Scientist: The target is a phage tail protein from Acinetobacter: MAKKGVLGNGTNVWILHGTVPTLTKMACISELIFGDDTAAEVDNTCLEEVEVRTNDYGLSTPGEGSLKINTDPNNATHVIALDLADRKELVGIYVGWGDGVSIPTLTGGIVELPEDRTWSWCTAILRKNSVVIGLDALNNHTIPFKRQSKVTDEFRVGL

The starting minibinder is: SIDNLPPPKDGKYRLRVVFESGKILDLKFDSLEEAYILGNAYIQLMKKELPIKFTAELIPEDQ

This is the structural model for those sequences.
């Protein structure tokens, strides 16, 4: 049966970090938002200026995203993510869509994204919000990130 | 595109790209962390946007 889209279920997230380097698969991410780029603006370029044809966006300013975990203190990947965020680490974020099950590899410090899965990825600097505690809710953290690149989509090949 | 990444800093850690034509592009970074994180971003964008085959190597400092 042909699917009309890809569910967020089955999505996997990896964080590239450190100087070894390390590619850590994040367990149980409950939400990931990449945020949208903002076009660079030439703001206050004279309001009186007659509409001079400007055919350009300036350079894009990468947006801010976030990822959310229902924090499990016994989950090593949650502890790693929060530590990276506490240290405001520069990381790579690689998201494999639920249209495949392949995993990325790291060879000689270079990431390889298999072509039989759709990927969305960016670079970003993490930071940590405090834990959120609420009635009838799992304790959770949001890890905002300021992107240092655009979000790139690598669509699955061969379908 | 490659043009949408911040420009590489002038530093001692390198991403060396060798195109099948033999042309060499060295991208330099100030830290090993930047070399791995941003270097991988450059590699992935180049794979996506350039029709030309290439190999890439991250060169740690001072060899």
């Amino acid at each position: 049966m042909a699917k009309k889209g890809v569910l967020g279920n089955g999505t996997n997230v990896w964080i590239l970090h450190g100087t070894v380097p390390t590619l850590t698969k994040m367990a149980c991410i409950s939400e990931l938002i990449f945020g949208d780029d903002t076009a660079a603006e030439v703001d206050n370029t004279c309001l009186e200026e007659v509409e001079v044809r400007t055919n350009d966006y300036g350079l894009s300013t990468p947006g801010e995203g976030s990822l959310k975990i229902n924090t499990d203190p016994n989950n090593a990947t949650h502890v790693i993510a929060l530590d990276l965020a506490d240290r405001k680490e520069l990381v790579g974020i690689y998201v494999g869509w639920g249209d495949g099950v392949s995993i990325p590899t790291l060879t000689g410090g270079i990431v390889e994204l298999p072509e039989d899965r759709t990927w969305s990825w960016c670079t970003a600097i993490l930071r940590k919000n405090s834990v959120v505690i609420g009635l009838d809710a799992l304790n959770n953290h949001t890890i905002p990130f300021k992107r240092q690149s655009k979000v790139t989509d690598e669509f699955r090949v061969g379908l | 595109s490659i043009d949408n990444l911040p420009p590489p800093k002038d530093g001692k850690y390198r991403l060396r790209v060798v195109f099948e034509s033999g042309k060499i592009l060295d991208l330099k970074f100030d830290s090993l962390e930047e070399a791995y994180i941003l270097g991988n971003a450059y590699i992935q964008l180049m794979k996506k946007e350039l029709p030309i085959k290439f190999t890439a190597e991250l060169i740690p400092e001072d060899q």

Colleague: All structures and binding outcomes here are computed estimates, not measurements.

Scientist: What happens on changing the binder's glutamate 33 to arginine and glutamine 44 to arginine?

Colleague: Predicted binding is stronger, making this the current lead. Arg33 replaces a like-charge encounter with target Glu89 with a salt bridge. Arg44 trades a hydrogen bond to the target's Val111 backbone for a salt bridge with its Glu154, still resting against Leu113 and Trp121. Either charge pairing could contribute.

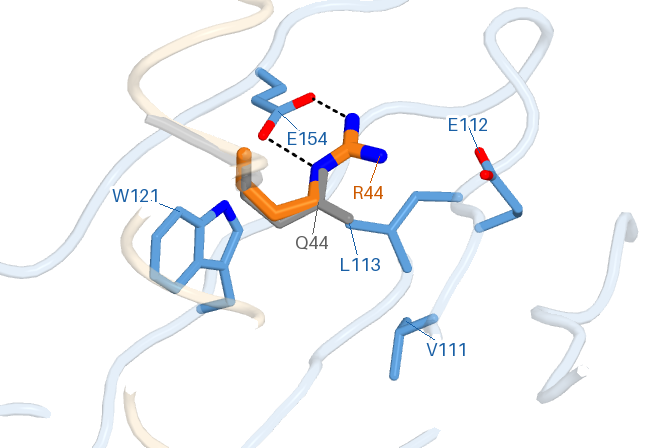
Glutamine 44 to arginine, with the old side chain gray, the new orange, and target residues including Trp121 and Glu154 blue. The close-ups each come from a single predicted structure, whose polar contacts are dashed; a bond that most other predictions lack is treated as absent in the text.

Scientist: From there, what about tyrosine 36 to phenylalanine and lysine 48 to arginine?

Colleague: The predicted effect is negative. Lacking the hydroxyl, Phe36 loses hydrogen bonds to the target backbone at His17 and Gly18, a plausible cost. Arg48 keeps lysine's contacts with target Thr152 and Asp153 and adds Glu154.

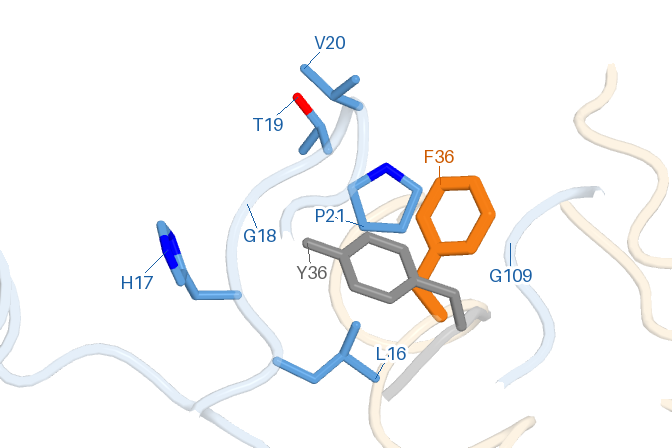
Tyrosine 36 to phenylalanine, near target His17 and Gly18.

Scientist: And asparagine 4 to isoleucine with arginine 33 to threonine?

Colleague: This step is predicted to weaken binding. Thr33 loses the salt bridge to target Glu89, binder loop residue 4 loses its faint contact with target Lys150, and the binder shifts position.

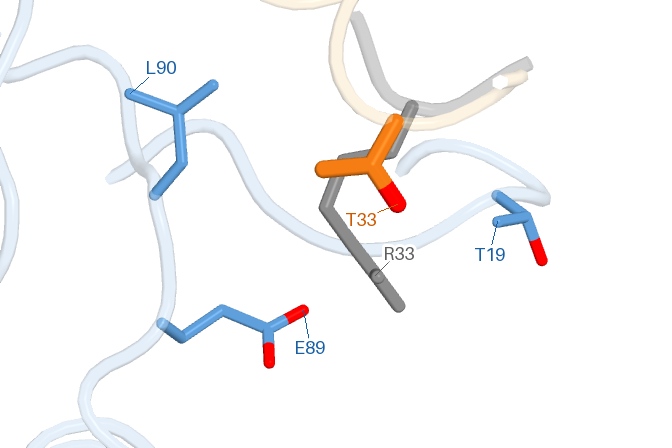
Arginine 33 to threonine near target Glu89, with the old binder overlaid on the new pose.

Scientist: How do tyrosine 36 to leucine and asparagine 40 to histidine fare?

Colleague: They are predicted to be very damaging. In the current lead, both helix residues hydrogen-bond to the target backbone, Asn40 at Gly109 and Val111. Leucine has no hydroxyl and histidine may fit poorly, but the variant cannot be placed reliably, so its contacts are unknown.

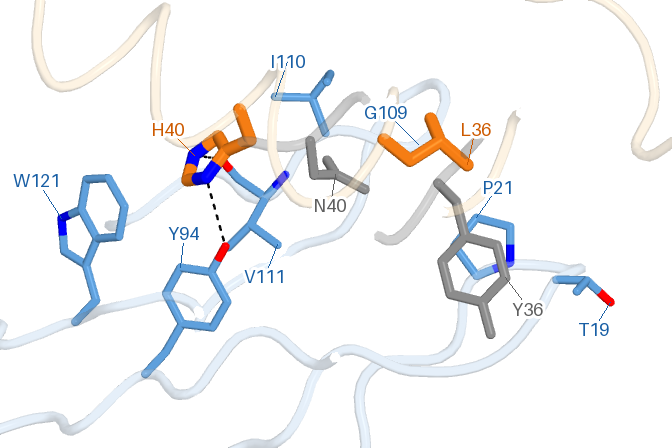
Tyrosine 36 to leucine and asparagine 40 to histidine, near target Pro21, Gly109 and Val111.

Scientist: What about tyrosine 36 to phenylalanine with arginine 44 to valine?

Colleague: Predicted binding is much weaker. Phe36 touches target Thr19 and Pro21 without tyrosine's hydrogen bonds. Val44 meets target Val111 and Trp121, but this short, neutral side chain cannot pair with Glu154. Both losses may matter.

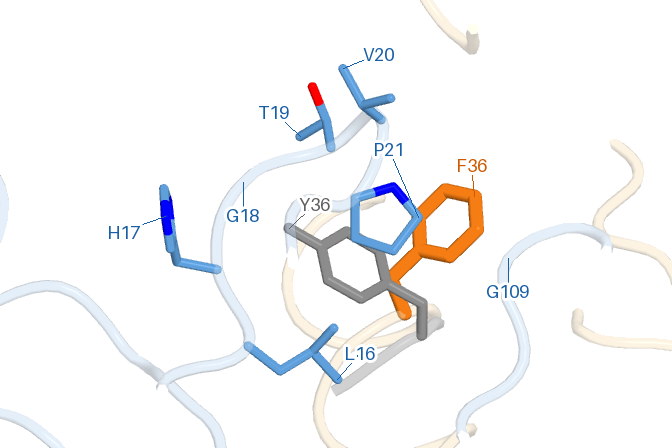
Tyrosine 36 to phenylalanine, beside target Thr19 and Pro21.

Scientist: And leucine 32 to proline with arginine 33 to serine?

Colleague: That design is less likely to bind, by the model. Pro32 sits against target Thr19 more fully than leucine does, but Ser33 only grazes that loop. As with threonine, the bridge to target Glu89 disappears, suggesting the charge is useful.

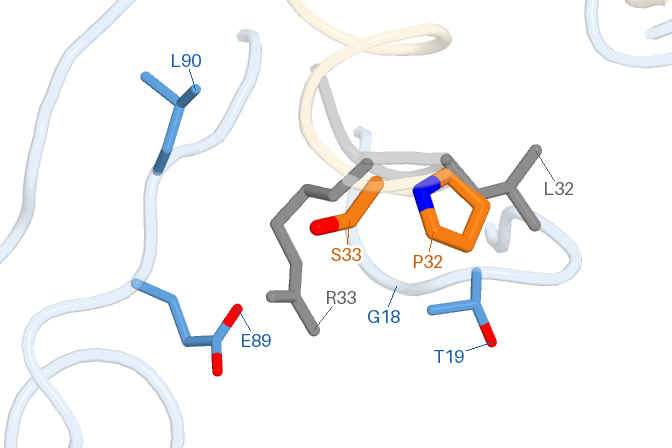
Leucine 32 to proline and arginine 33 to serine, near target Thr19 and Glu89.

Scientist: What comes of arginine 44 to alanine and glutamate 57 to phenylalanine?

Colleague: The predicted effect is strongly negative, with no dependable pose. Alanine presumably cannot replace arginine's reach to target Leu113 and Glu154. Binder strand residue Glu57 only brushes target Ile110, though a bulky replacement could also hurt.

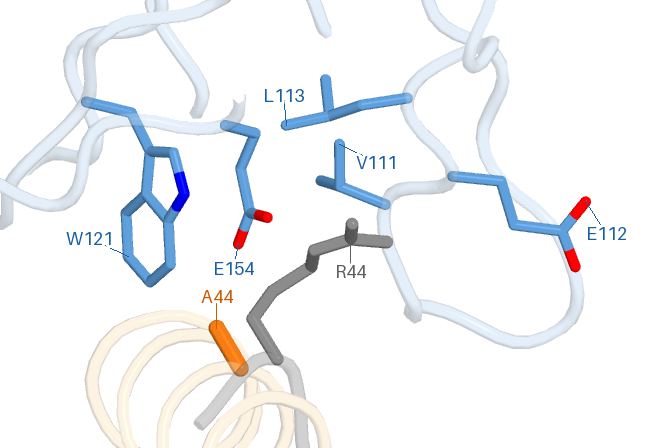
Arginine 44 to alanine, near target Leu113, Trp121 and Glu154.

Scientist: How about tyrosine 36 to phenylalanine with alanine 41 to proline?

Colleague: The pair is predicted to weaken binding greatly. Tyr36's hydrogen bonds vanish, as does the one from binder Lys48 to target Asp153. Pro41 keeps alanine's contact with target Trp121 and adds Thr123, but proline may distort the binder's helix.

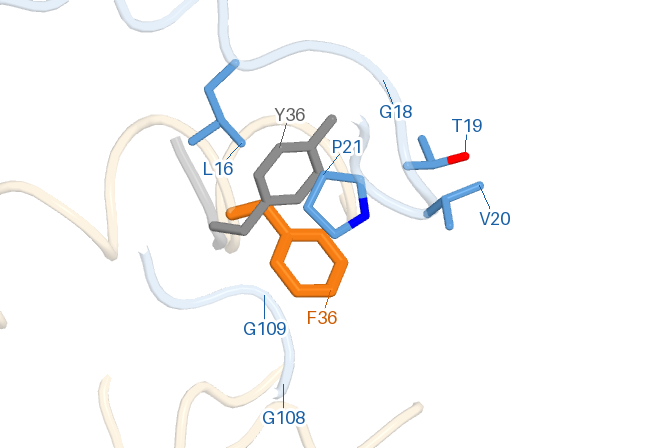
Tyrosine 36 to phenylalanine, near target Thr19, Val20 and Pro21.

Scientist: And isoleucine 37 to threonine with lysine 47 to arginine?

Colleague: Binding is much less likely, by the model. Ile37 lies on a strand surface formed by target Leu16, Leu90, Val91 and Thr123. Smaller, polar threonine loses the Leu16 contact. Arg47 preserves the salt bridge to target Glu112, so poorer hydrophobic packing is the likelier explanation.

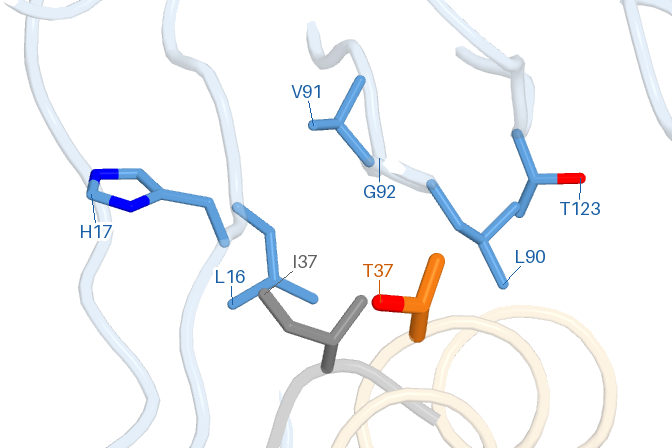
Isoleucine 37 to threonine, near target Leu16, Leu90 and Val91.

Scientist: What about glutamate 34 to leucine and isoleucine 37 to leucine?

Colleague: These substitutions are predicted to be severely damaging, and the binder's placement is uncertain. Glu34 only skims target Leu90, whereas Ile37 fills the adjoining patch. Isoleucine's branching may matter, but this step cannot separate the two changes.

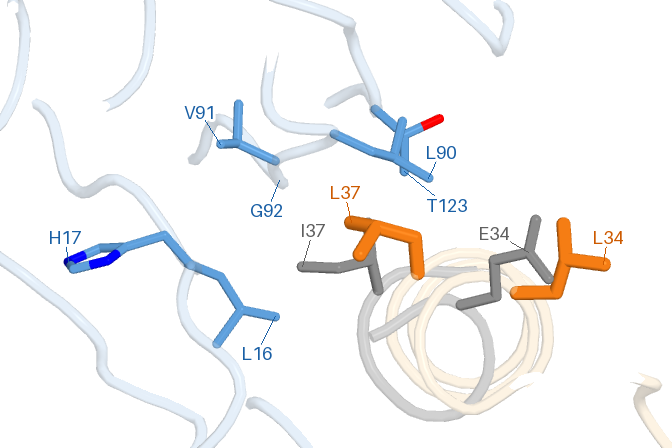
Glutamate 34 to leucine and isoleucine 37 to leucine, near target Leu16 and Leu90.

Scientist: How do alanine 41 to histidine and arginine 44 to tyrosine compare?

Colleague: Predicted binding is far weaker, and no trustworthy arrangement emerges. Both original residues touch target Trp121, where two rings might cause crowding. Tyrosine also lacks the charge that pairs with target Glu154.

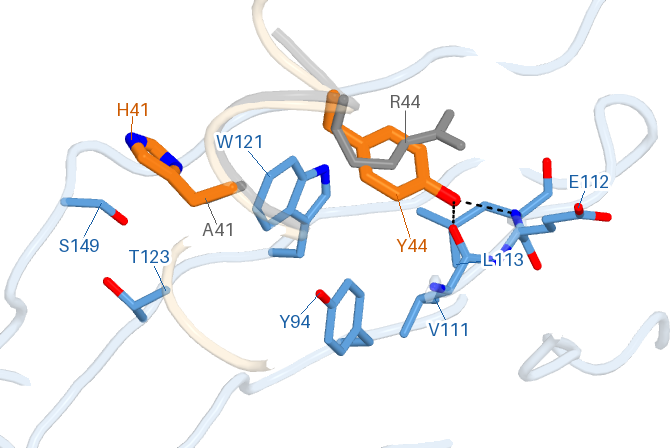
Alanine 41 to histidine and arginine 44 to tyrosine, around target Trp121.

Scientist: And lysine 47 to arginine with leucine 58 to isoleucine?

Colleague: This step is predicted to be advantageous, and both substitutions join the current lead. Arg47 retains the bridge to target Glu112, while binder strand residue 58 moves from target Gly109 to Ile110. That may offer better hydrophobic contact, although neither substitution is tested alone.

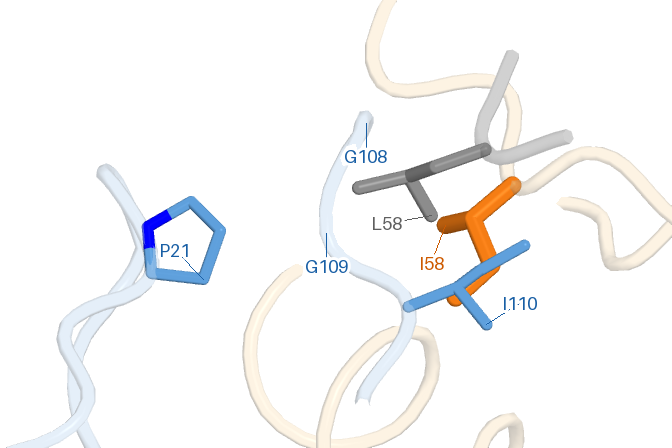
Leucine 58 to isoleucine, beside target Gly109 and Ile110.

Scientist: On that lead, what about tyrosine 36 to glutamate and arginine 47 to serine?

Colleague: The predicted effect is sharply negative, leaving the new contacts unclear. In this lead, Tyr36 lies against target Thr19, Pro21 and Gly109, a surface that may suit a ring better than a charge. Serine also cannot form Arg47's salt bridge with target Glu112.

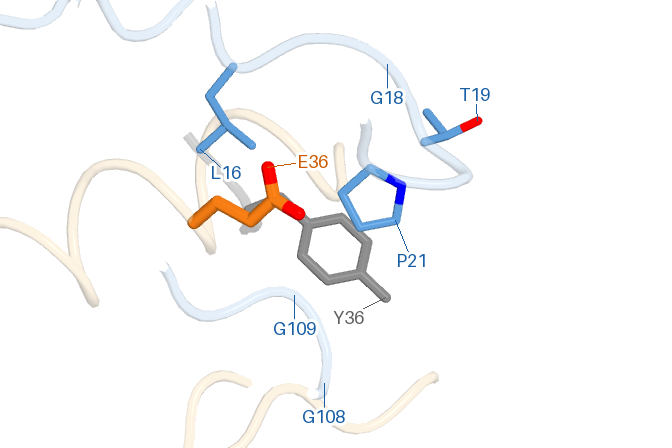
Tyrosine 36 to glutamate near target Thr19 and Pro21, overlaid on the earlier pose.

Scientist: What happens with glutamate 34 to histidine and isoleucine 43 to threonine?

Colleague: They are predicted to be tolerated, with little change, so the current lead stays. His34 makes fuller contact with target Leu90, while Thr43 nearly loses target Ile110. Binder Arg33 and Leu38 also lose target Thr19 and Thr123, respectively. Gains and losses may cancel.

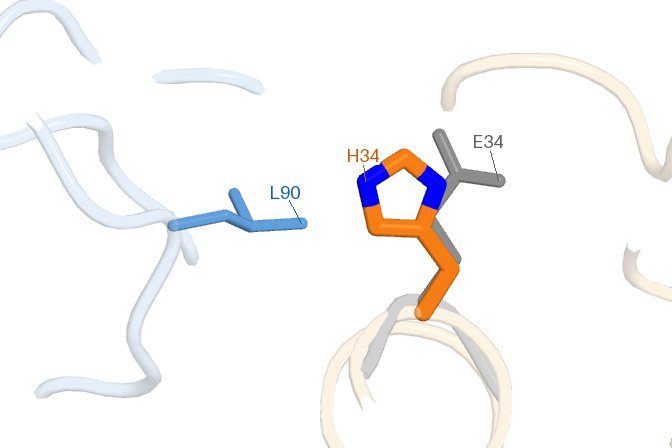
Glutamate 34 to histidine, beside target Leu90.

Scientist: And leucine 38 to phenylalanine with glutamate 57 to aspartate?

Colleague: Predicted binding is about the same, and neither is kept. Phe38 retains target Leu90 and Thr123 and reaches Gln148, but binder Leu5 loses target Ser149. Asp57, like glutamate, hardly meets target Ile110.

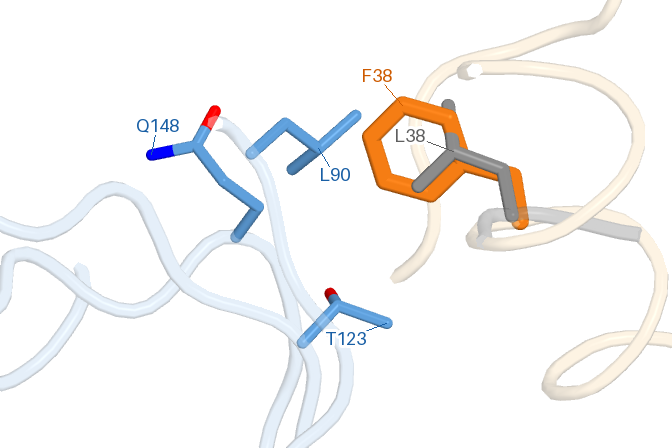
Leucine 38 to phenylalanine, near target Leu90, Thr123 and Gln148.

Scientist: How about tyrosine 36 to lysine with isoleucine 58 to methionine?

Colleague: That is predicted to weaken binding substantially, with no reliable placement. Flexible chains replace the ring against target Pro21 and the branched side chain against target Ile110, possibly loosening both contacts.

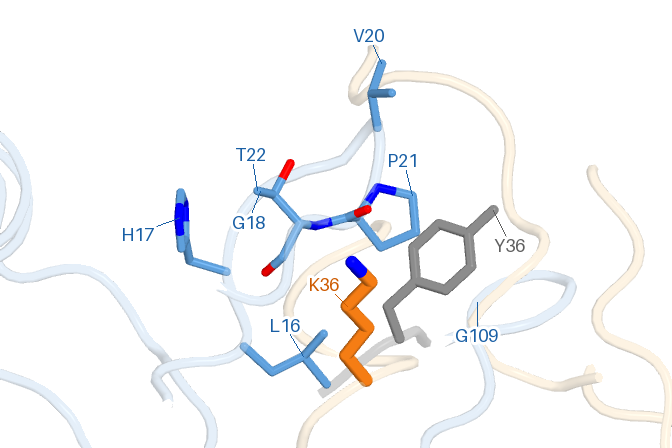
Tyrosine 36 to lysine near target Pro21 and Gly109, overlaid on the earlier pose.

Scientist: Which design is best overall?

Colleague: The one carrying Arg33, Arg44, Arg47 and Ile58, with a confidently modelled interface and much stronger predicted binding than the start: SIDNLPPPKDGKYRLRVVFESGKILDLKFDSLREAYILGNAYIRLMRKELPIKFTAEIIPEDQ

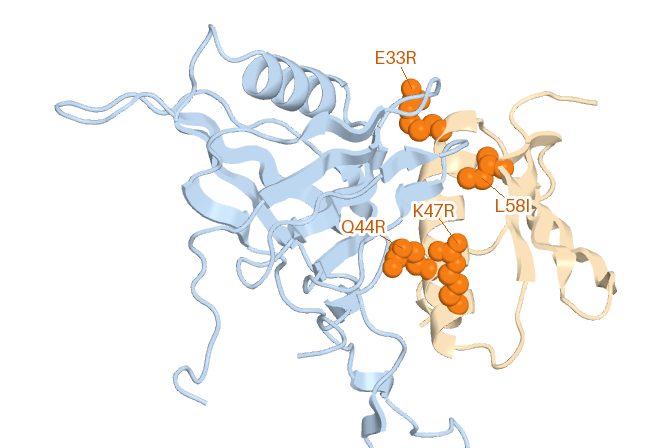
The final complex, with the target pale blue, the binder pale orange and side chains differing from the start as orange spheres.

Scientist: So what does this target want from a binder?

Colleague: The predictions favor a helix combining close packing with positive charges: arginines at 33, 44 and 47 facing target Glu89, Glu154 and Glu112, respectively. Between them, they favor Tyr36 against the target's loops, hydrophobic Ile37 on its strands, Asn40 hydrogen-bonding to its backbone, and small Ala41 beside its Trp121. From a binder strand, Ile58 adds contact with target Ile110. Binder positions 34, 38, 43 and 57 appear more permissive.

Because substitutions come in pairs, individual preferences remain inferences. Every design replacing Tyr36 fares worse, even with phenylalanine, though its hydrogen bonds are absent from the starting and final models and may not be the whole reason. The predictions also argue against removing the positive charges, reshaping Ile37 or Asn40, and putting proline or a bulky residue at 41.